The most distinctive residue of this site is a serine on the target that opens a run of four aspartates, in a loop between two helices. The target is 2-nonaprenyl-3-methyl-6-methoxy-1,4-benzoquinol hydroxylase from Pseudomonadota, an enzyme of ubiquinone biosynthesis. The binder is a nanobody. Every structure and binding outcome described here is the output of a computational model, not a laboratory measurement.

Target sequence: MHANTQFSNRAMKVNHAGEQGAISIYTGQIFVARLTASHLVPELRALRAHEREHRTIFHDVLERRGLPRCRSYSLCAAGGYALGIATGLCGARAISLTTVAVKRVVLRHLQHQLTILSDDDDAAGAITAILKDEQEHHDQASIHAQGSGMFGRILSGMVFGATESVIWLGVRL

Starting binder sequence: QVQLQESGGGLVQAGGSLRLSCAASGSTEPFDLMGWYRQAPGKQREFVAISVYKIKLYAGSVKGRFTISRDNAKNTVYLQMNSLEPEDTAVYYCNVMKNFKQYWGQGTQVTVSA

Predicted starting complex, target first:
Amino acid sequence: MHANTQFSNRAMKVNHAGEQGAISIYTGQIFVARLTASHLVPELRALRAHEREHRTIFHDVLERRGLPRCRSYSLCAAGGYALGIATGLCGARAISLTTVAVKRVVLRHLQHQLTILSDDDDAAGAITAILKDEQEHHDQASIHAQGSGMFGRILSGMVFGATESVIWLGVRL
Amino acid sequence: QVQLQESGGGLVQAGGSLRLSCAASGSTEPFDLMGWYRQAPGKQREFVAISVYKIKLYAGSVKGRFTISRDNAKNTVYLQMNSLEPEDTAVYYCNVMKNFKQYWGQGTQVTVSA
């Protein structure tokens, strides 16, 4: 069995769990944004719908390969929900900063995976289909996150670090 | 039925430049991914550059020297190769993807002499 096949399977599991994490972040943000940033709720629901589509794409790869979901799936869901509530309580700017930080990490990992998995049609196809949406979400959130100051730098760093840690653990599990 | 035609390879002295082109036919819509791979004698095929929408990815060994670009109206991808080194000698393959299917060209030889 090729090492790239094992890496590909692991990447699809981690990406699938990561999409659940993103869904959970938006779910938590939507729950509290009704009070703190109600004007963003429709946009957040649309973003969550896109993440649900992404989860389905990775799920279909796992199902075709007969693979179980990542063991970190529940951790991603719970952690994402908690982060979503926390950042949603901080208001519209924190919501946008969280999206930028998370998407930056996800984009970096997806791009890296694509350079390695080019010979794996299912994996490369799934990653390619998602990259356009993730880049658009990042760019849109970046417009709203401008001018965030010290608070924004600290929050972005914490979200970046947390997201990297979850991916690092998911790859090892 | 997608068909790929590479051109622009050849012999060049170290430090020189070449521009590879790959025209894709058999699809009227833009490809999701277009890119370049290379295979040197006795080695496995390796990634060189990929264009996915507005994202461009490069192998570390060519970053800063090679530039990928594409013309969606012509379904053509280009690889501008500057500051060529003898280590860049290889057969360069065009790669495109649409609807989860990858297509590969026949390859074009690039030879960089010292």
């Amino acid at each position: 069995m090729h090492a790239n096949t094992q890496f590909s399977n692991r990447a699809m599991k981690v990406n699938h769990a990561g999409e659940q994490g993103a869904i959970s972040i938006y779910t938590g943000q939507i729950f509290v944004a009704r009070l703190t940033a109600s004007h963003l709720v429709p946009e957040l629901r649309a973003l969550r719908a896109h993440e649900r589509e992404h989860r389905t794409i990775f799920h279909d790869v796992l199902e075709r390969r007969g693979l179980p979901r990542c063991r970190s799936y529940s951790l991603c869901a719970a952690g994402g929900y908690a982060l979503g509530i926390a950042t949603g309580l901080c208001g519209a700017r924190a919501i946008s900063l969280t999206t930028v930080a998370v998407k930056r990490v996800v984009l970096r990992h997806l791009q890296h995976q694509l350079t390695i998995l080019s010979d794996d049609d299912d994996a490369a196809g799934a990653i390619t289909a998602i990259l356009k949406d993730e880049q658009e979400h990042h760019d849109q959130a970046s417009i709203h996150a401008q001018g965030s100051g010290m608070f924004g730098r600290i929050l972005s760093g914490m979200v970046f670090g947390a997201t990297e840690s979850v991916i690092w653990l998911g790859v090892r599990l | 039925q997608v068909q790929l035609q590479e051109s622009g390879g050849g012999l060049v002295q170290a430090g020189g430049s070449l521009r590879l082109s790959c025209a894709a036919s058999g699809s009227t819509e833009p490809f999701d991914l277009m890119g370049w791979y290379r295979q040197a004698p006795g080695k496995q095929r390796e990634f060189v550059a990929i264009s996915v929408y507005k994202i461009k990815l490069y192998a570390g060994s060519v970053k800063g020297r090679f530039t990928i670009s594409r013309d969606n109206a012509k379904n053509t991808v280009y690889l501008q190769m500057n500051s060529l080194e003898p280590e860049d000698t290889a057969v360069y393959y065009c790669n495109v993807m649409k609807n989860f299917k990858q297509y590969w060209g026949q390859g074009t030889q690039v030879t960089v002499s010292a």

Numbering runs sequentially along each chain as shown, not by an antibody scheme. The serine is target S118. In the starting pose, binder Y37 and Q102 both hydrogen-bond to it, and binder R45 forms a salt bridge with target D119. Binder CDR2 lies across the flanking helices: I55 and L57 cover target Q111, L131 and T115, Y53 rests on K132, and K54 pairs with D139. In CDR3, M97 and F100 sit against the small target residues A124 and G125. Each trial below changes two binder residues of the parent sequence, the best design up to that point.

Trial 1

The substitutions are D to S at position 32 in CDR1 and F to L at position 100 in CDR3. In the parent sequence, D32 only grazes target T128, and F100 sits against G125. Under this pair, predicted affinity for the target goes down, and the parent sequence is retained. S32 still grazes T128 and L100 still covers G125, so the listed contacts do not explain the loss. Leucine does lack the aromatic ring of phenylalanine, which may matter here.

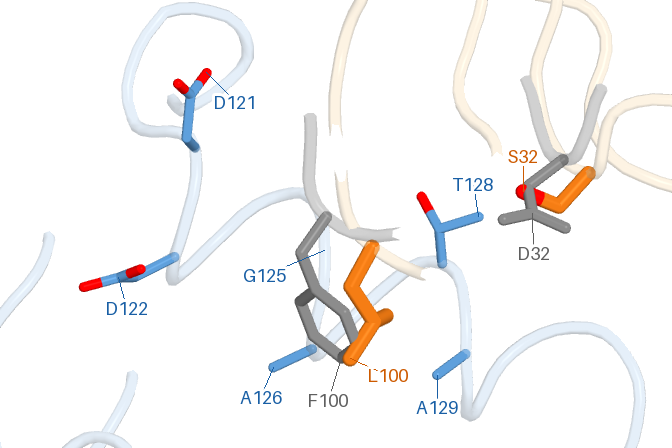
Substitutions F to L at position 100 and D to S at position 32, near target G125, A126 and T128, with the old side chains in gray, the new in orange and the target's residues in blue. Only one of the repeated predictions is pictured each time, with dashes for its possible hydrogen bonds; a bond that most other predictions lack is treated as absent in the text.

Trial 2

Both substitutions fall in CDR2: Y to E at position 53 and I to K at position 55. Y53 rests on target K132, while I55 fills the space between Q111 and L131. For this binder, the pair is predicted to hinder binding severely, and the parent sequence stands. The model finds no placement it trusts, so no new contacts can be read. A plausible reason is that lysine puts a charge where isoleucine met the hydrophobic L131, though the two changes are not separated.

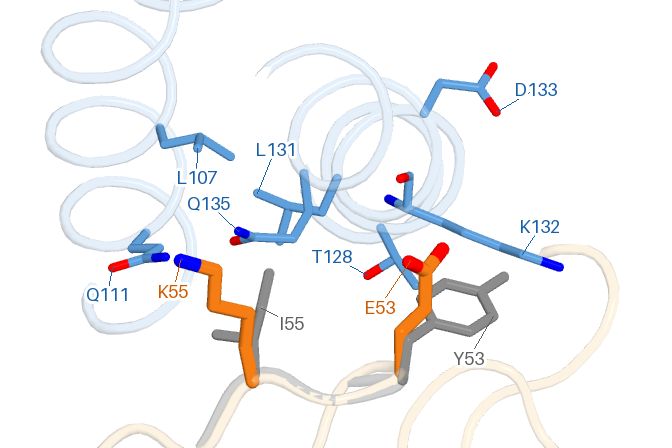
Substitutions I to K at position 55 and Y to E at position 53, laid onto the earlier design's pose near target Q111, L131 and K132.

Trial 3

The substitutions are L to W at position 33 in CDR1 and Q to R at position 102 in CDR3. L33 touches target L114; the Q102 side chain hydrogen-bonds to the backbone of S118 and to D121. Assuming the binder acquires both, the complex is predicted to be about as stable as before, and the parent sequence is not replaced. W33 now reaches L114, S118, A124 and T128, and R102 keeps the S118 bond while forming a salt bridge with D121. These added contacts bring no predicted gain, and the contacts alone do not say why.

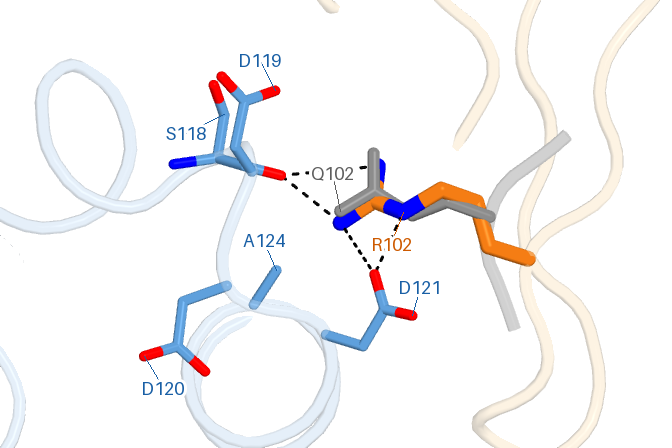
Substitution Q to R at position 102, beside target S118, D119 and D121.

Trial 4

The substitutions are I to T at position 55 in CDR2 and F to Y at position 100 in CDR3. I55 lies against target Q111 and L131, and F100 against G125. Under this pair, affinity is predicted to go down, so the parent sequence carries on. T55 gains hydrogen bonds to Q111 and Q135 but no longer touches L131; Y100 spreads over G125, A126 and A129. The likely cost is the hydrophobic contact with L131, which the new hydrogen bonds do not appear to repay.

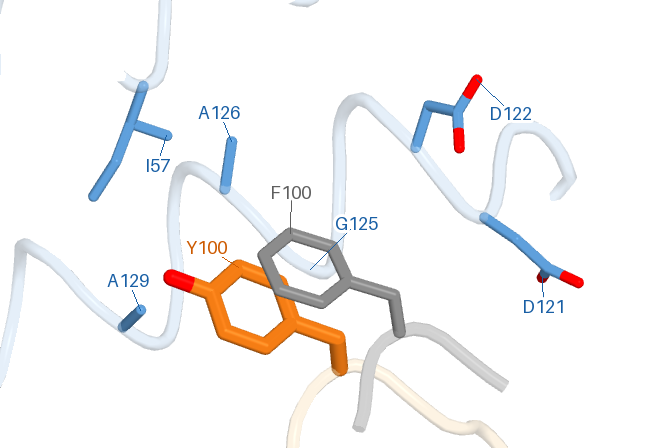
Substitution F to Y at position 100, near target G125, A126 and A129.

Trial 5

The substitutions are D to I at position 32 in CDR1 and Y to L at position 53 in CDR2. D32 is at the edge of contact with target T128, and Y53 covers K132. For this binder, the pair is predicted to be strongly detrimental to binding, and the parent sequence is kept. The modelled pose is too uncertain to give contacts. One possible reason is that two greasy side chains replace more polar ones close to the charged K132.

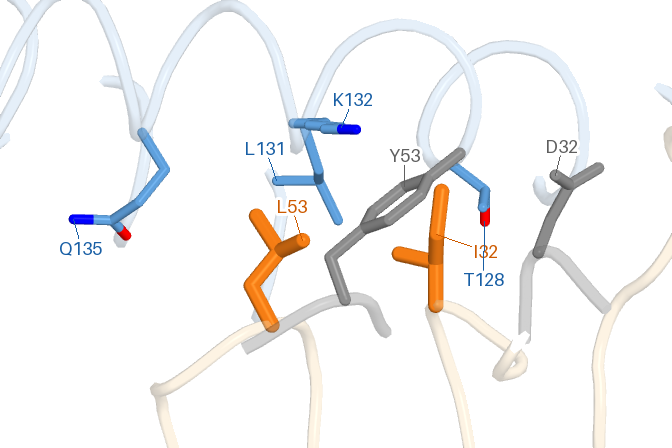
Substitutions Y to L at position 53 and D to I at position 32, near target T128, L131 and K132.

Trial 6

The substitutions are L to Y at position 33 in CDR1 and Q to H at position 102 in CDR3. L33 touches target L114, and Q102 holds the S118 backbone and D121 by hydrogen bonds. Assuming the binder acquires both, the complex is predicted to be less stable, and the parent sequence remains. Y33 moves its contact to T128, H102 merely lies against D121, and the unchanged M97 loses A124. The loss of both Q102 hydrogen bonds probably contributes, although Y33 cannot be excluded.

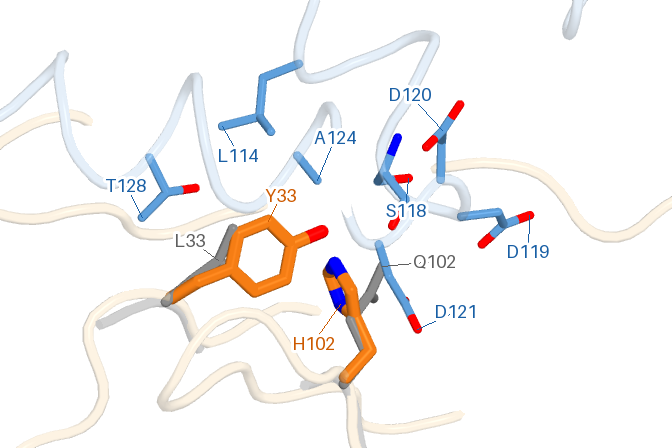
Substitutions Q to H at position 102 and L to Y at position 33, near target S118, D121 and T128.

Trial 7

Two CDR2 substitutions are made: I to Y at position 55 and L to H at position 57. I55 touches target Q111 and L131; L57 touches Q111 and T115. Under this pair, predicted affinity falls sharply, and the parent sequence does not change. Y55 keeps Q111 but loses L131, and H57 has only marginal contact with Q111 and T115. Q102 gains contact with S118, evidently too little to compensate. The likely reason is the loss of hydrophobic packing from the two aliphatic side chains.

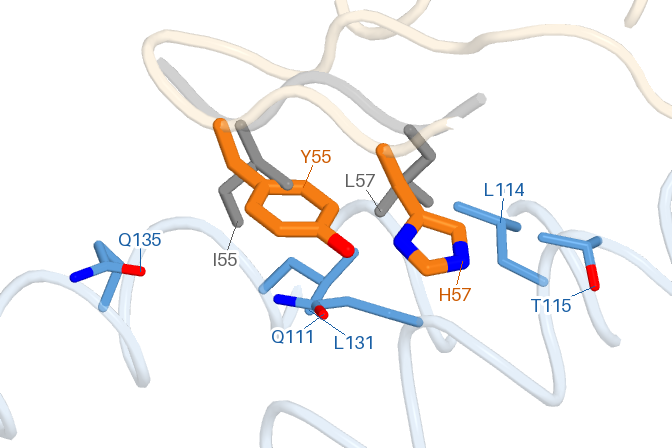
Substitutions I to Y at position 55 and L to H at position 57, near target Q111, T115 and L131.

Trial 8

The substitutions are I to R at position 50 and Y to S at position 53, both in CDR2. I50 brushes target L114, and Y53 covers K132. For this binder, the pair is predicted to hinder binding greatly, and the parent sequence is retained. No reliable pose emerges, so the fate of either contact is unknown. A long, charged arginine is probably a poor replacement for isoleucine beside the hydrophobic L114.

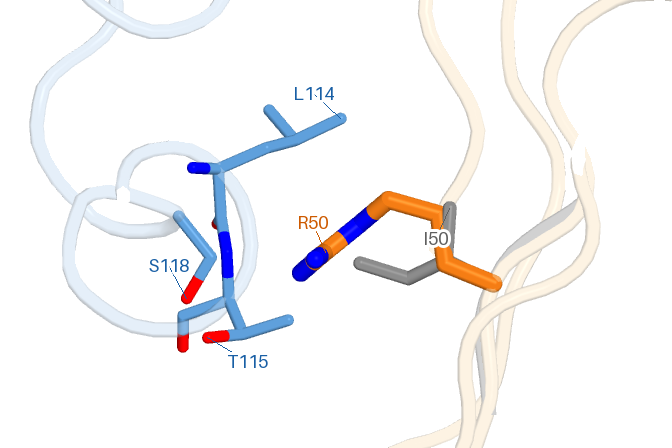
Substitution I to R at position 50, laid onto the earlier design's pose near target L114, T115 and S118.

Trial 9

The substitutions are D to N at position 32 in CDR1 and L to A at position 57 in CDR2. D32 grazes target T128, and L57 rests on Q111 and T115. Assuming the binder acquires both, the complex is predicted to be less stable, and the parent sequence stands. N32 makes fuller contact with T128 and I55 adds Q135, but A57 just reaches Q111 and loses T115. Alanine is probably too small to fill the space leucine occupied.

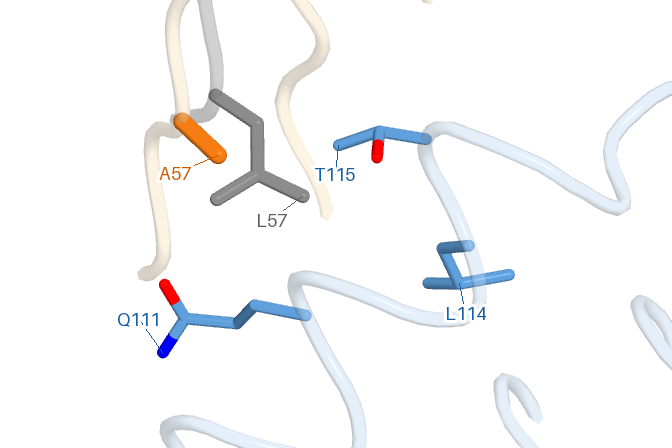
Substitution L to A at position 57, near target Q111, L114 and T115.

Trial 10

The substitutions are Y to T at position 53 and I to L at position 55, both in CDR2. Y53 lies on target K132, and I55 on Q111 and L131. Under this pair, affinity is predicted to go up, and the design with T53 and L55 becomes the parent sequence. T53 still touches K132, and L55 keeps Q111 and L131 while adding Q135. Elsewhere, D32 forms a salt bridge with K132, V52 also meets K132, and F100 reaches A126, while L57 gives up T115. The smaller threonine may leave K132 more accessible to D32; the two substitutions are not tested apart.

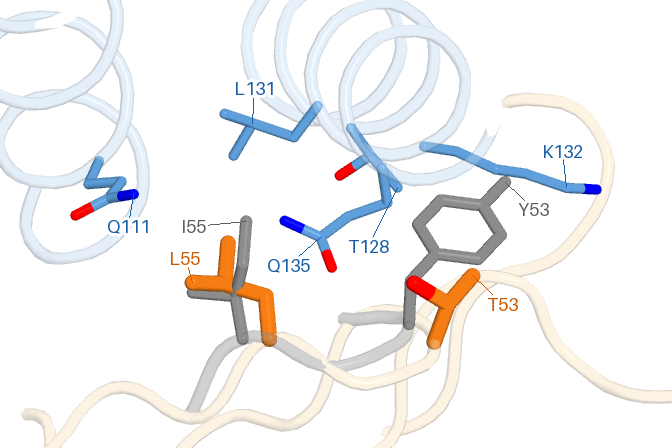
Substitutions I to L at position 55 and Y to T at position 53, near target Q111, L131, K132 and Q135.

Trial 11

The substitutions are V to Q at position 52 and T to H at position 53, again in CDR2. V52 touches target L131 and K132, and T53 touches K132. For this binder, the pair is predicted to be highly unfavorable, and the parent sequence is unchanged. The model offers no dependable pose to inspect. Putting polar glutamine in place of valine near L131 is one likely problem, and the bulkier histidine may be another.

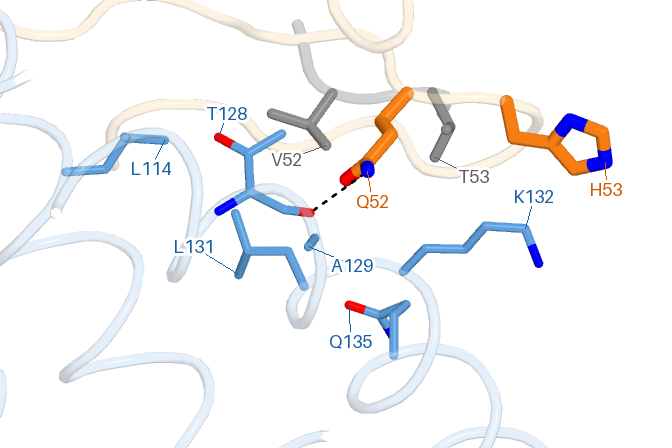
Substitutions V to Q at position 52 and T to H at position 53, near target L131, K132 and Q135.

Trial 12

The substitutions are L to D at position 33 in CDR1 and L to I at position 55 in CDR2. L33 touches target L114; L55 touches Q111, L131 and Q135. Assuming the binder acquires both, the complex is predicted to be much less stable, and the parent sequence is kept. The resulting pose cannot be trusted, so contacts give no explanation. Aspartate removes a hydrophobic partner from L114, yet its share of the loss cannot be told from that of isoleucine.

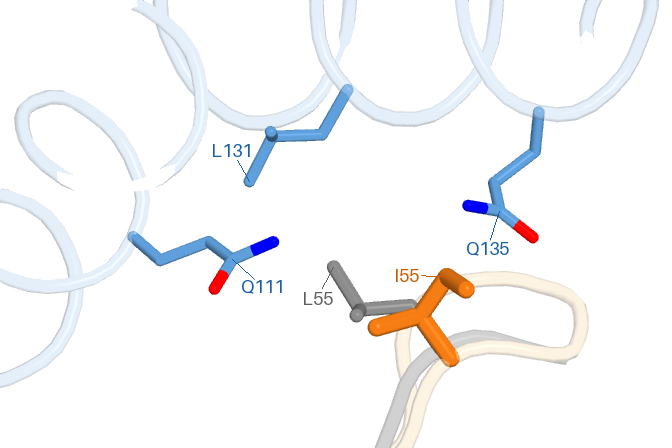
Substitution L to I at position 55, laid onto the earlier design's pose near target Q111, L131 and Q135.

Trial 13

The substitutions are D to L at position 32 in CDR1 and I to F at position 50 in CDR2. In the current parent sequence, D32 forms a salt bridge with target K132, and I50 touches L114. Under this pair, predicted affinity drops steeply, and the parent sequence persists. Again the model is unsure where the binder sits. Leucine cannot form the salt bridge with K132, which is a probable part of the loss; the larger phenylalanine may also fit poorly.

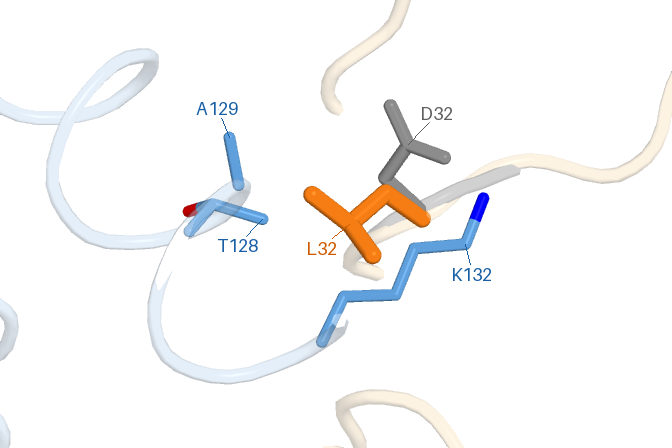
Substitution D to L at position 32, laid onto the earlier design's pose near target T128 and K132.

Trial 14

The substitutions are L to D at position 33 in CDR1 and Q to R at position 102 in CDR3. L33 touches target L114, and Q102 hydrogen-bonds to the S118 backbone and D121. For this binder, the pair is predicted to help binding, and the design with D33 and R102 becomes the parent sequence. D33 hydrogen-bonds to T128, while R102 keeps the S118 backbone bond and lies against S118, without the D121 bond. Y37 gains hydrogen bonds to S118 and the D119 backbone, and the V52 backbone bonds to Q135. Aspartate probably suits the polar T128 better than leucine does, but the pair shares the credit.

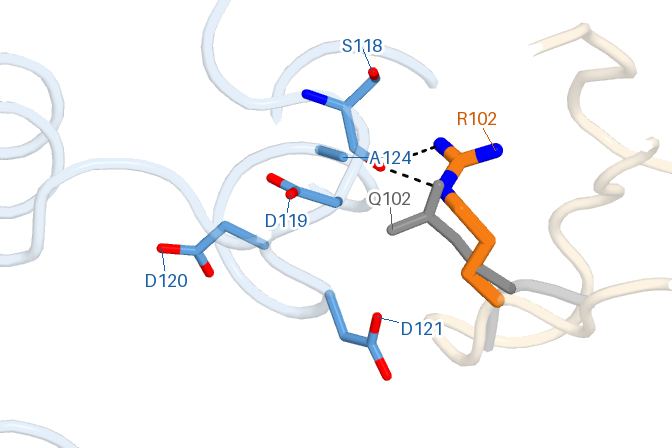
Substitution Q to R at position 102 in the later parent sequence, near target S118, D119 and D121.

Trial 15

The substitutions are D to G at position 33 in CDR1 and R to N at position 102 in CDR3. D33 hydrogen-bonds to target T128, and R102 hydrogen-bonds to the S118 backbone. Assuming the binder acquires both, the complex is predicted to be less stable, and the parent sequence is retained. The pose shifts: G33 scarcely meets T128, N102 lies against D121, and Y37 loses its hold on S118 and the D119 backbone. New contacts, including an R45 salt bridge with D121, do not make up the difference. Glycine has no side chain with which to replace the T128 hydrogen bond, a likely part of the cost.

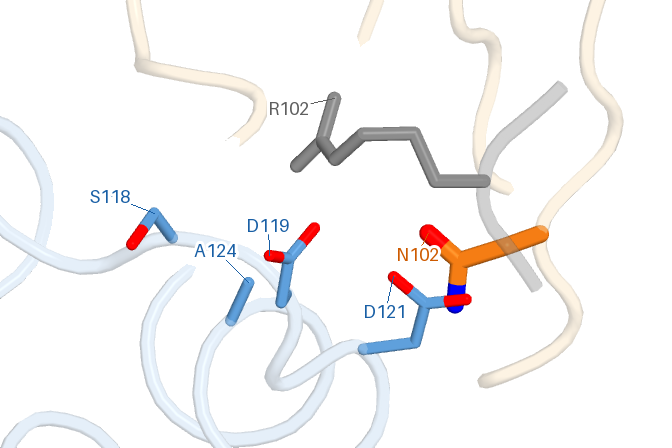
Substitution R to N at position 102, near target S118, D119 and D121.

Final sequence

The best design is the parent sequence that stands after trial 15, carrying D33, T53, L55 and R102. It is predicted to bind far better than the starting design, with a confidently modelled interface.

Final binder sequence: QVQLQESGGGLVQAGGSLRLSCAASGSTEPFDDMGWYRQAPGKQREFVAISVTKLKLYAGSVKGRFTISRDNAKNTVYLQMNSLEPEDTAVYYCNVMKNFKRYWGQGTQVTVSA

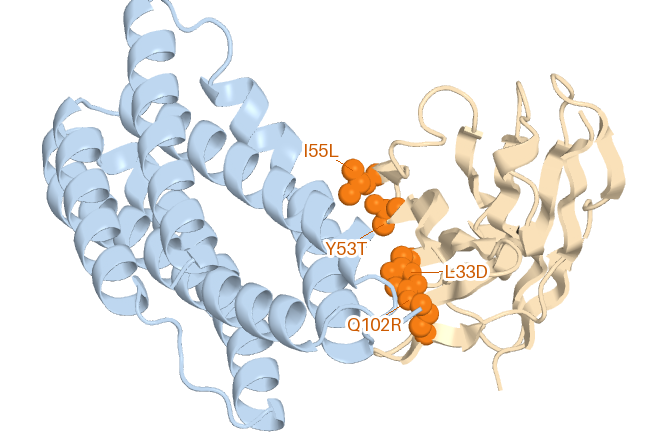
The whole final complex, with the target in pale blue, the binder in pale orange and the side chains that differ from the start as orange spheres.

What this target favors

The predictions favor a binder that combines a hydrophobic CDR2 with polar or charged contacts around it. Positions 55 and 57 carry the greasy part, against target Q111, L131, L114 and T115. Leucine is the best-supported choice at both: lysine, threonine and tyrosine at 55, and histidine and alanine at 57, all appear in weaker designs. Isoleucine at 55 serves the starting design but fails alongside D33. Position 50 favors isoleucine near L114, with arginine and phenylalanine both in failed pairs; valine at 52 also seems worth keeping.

Around this core, aspartate at 32 can pair with K132, and every replacement tried there accompanies a loss. Threonine at 53 appears in the improved designs, but serine, similar in chemistry, appears in a failed pair with R50, so the preference remains tentative. Aspartate at 33 suits T128 when R102 is present, though it also occurs in a failed pair with I55. At 102, a side chain that hydrogen-bonds to the S118 backbone is favored: glutamine and arginine do this, while histidine and asparagine do not. Arginine is neutral beside W33 and favorable beside D33, so its value depends on context. Phenylalanine at 100 remains the safest choice against G125 and A126.

The main things to avoid are charge or excess polarity against L114 and L131, undersized side chains at 57, and greasy replacements for D32. Because the substitutions are tested in pairs, these preferences are predictions about combinations more than verdicts on single residues.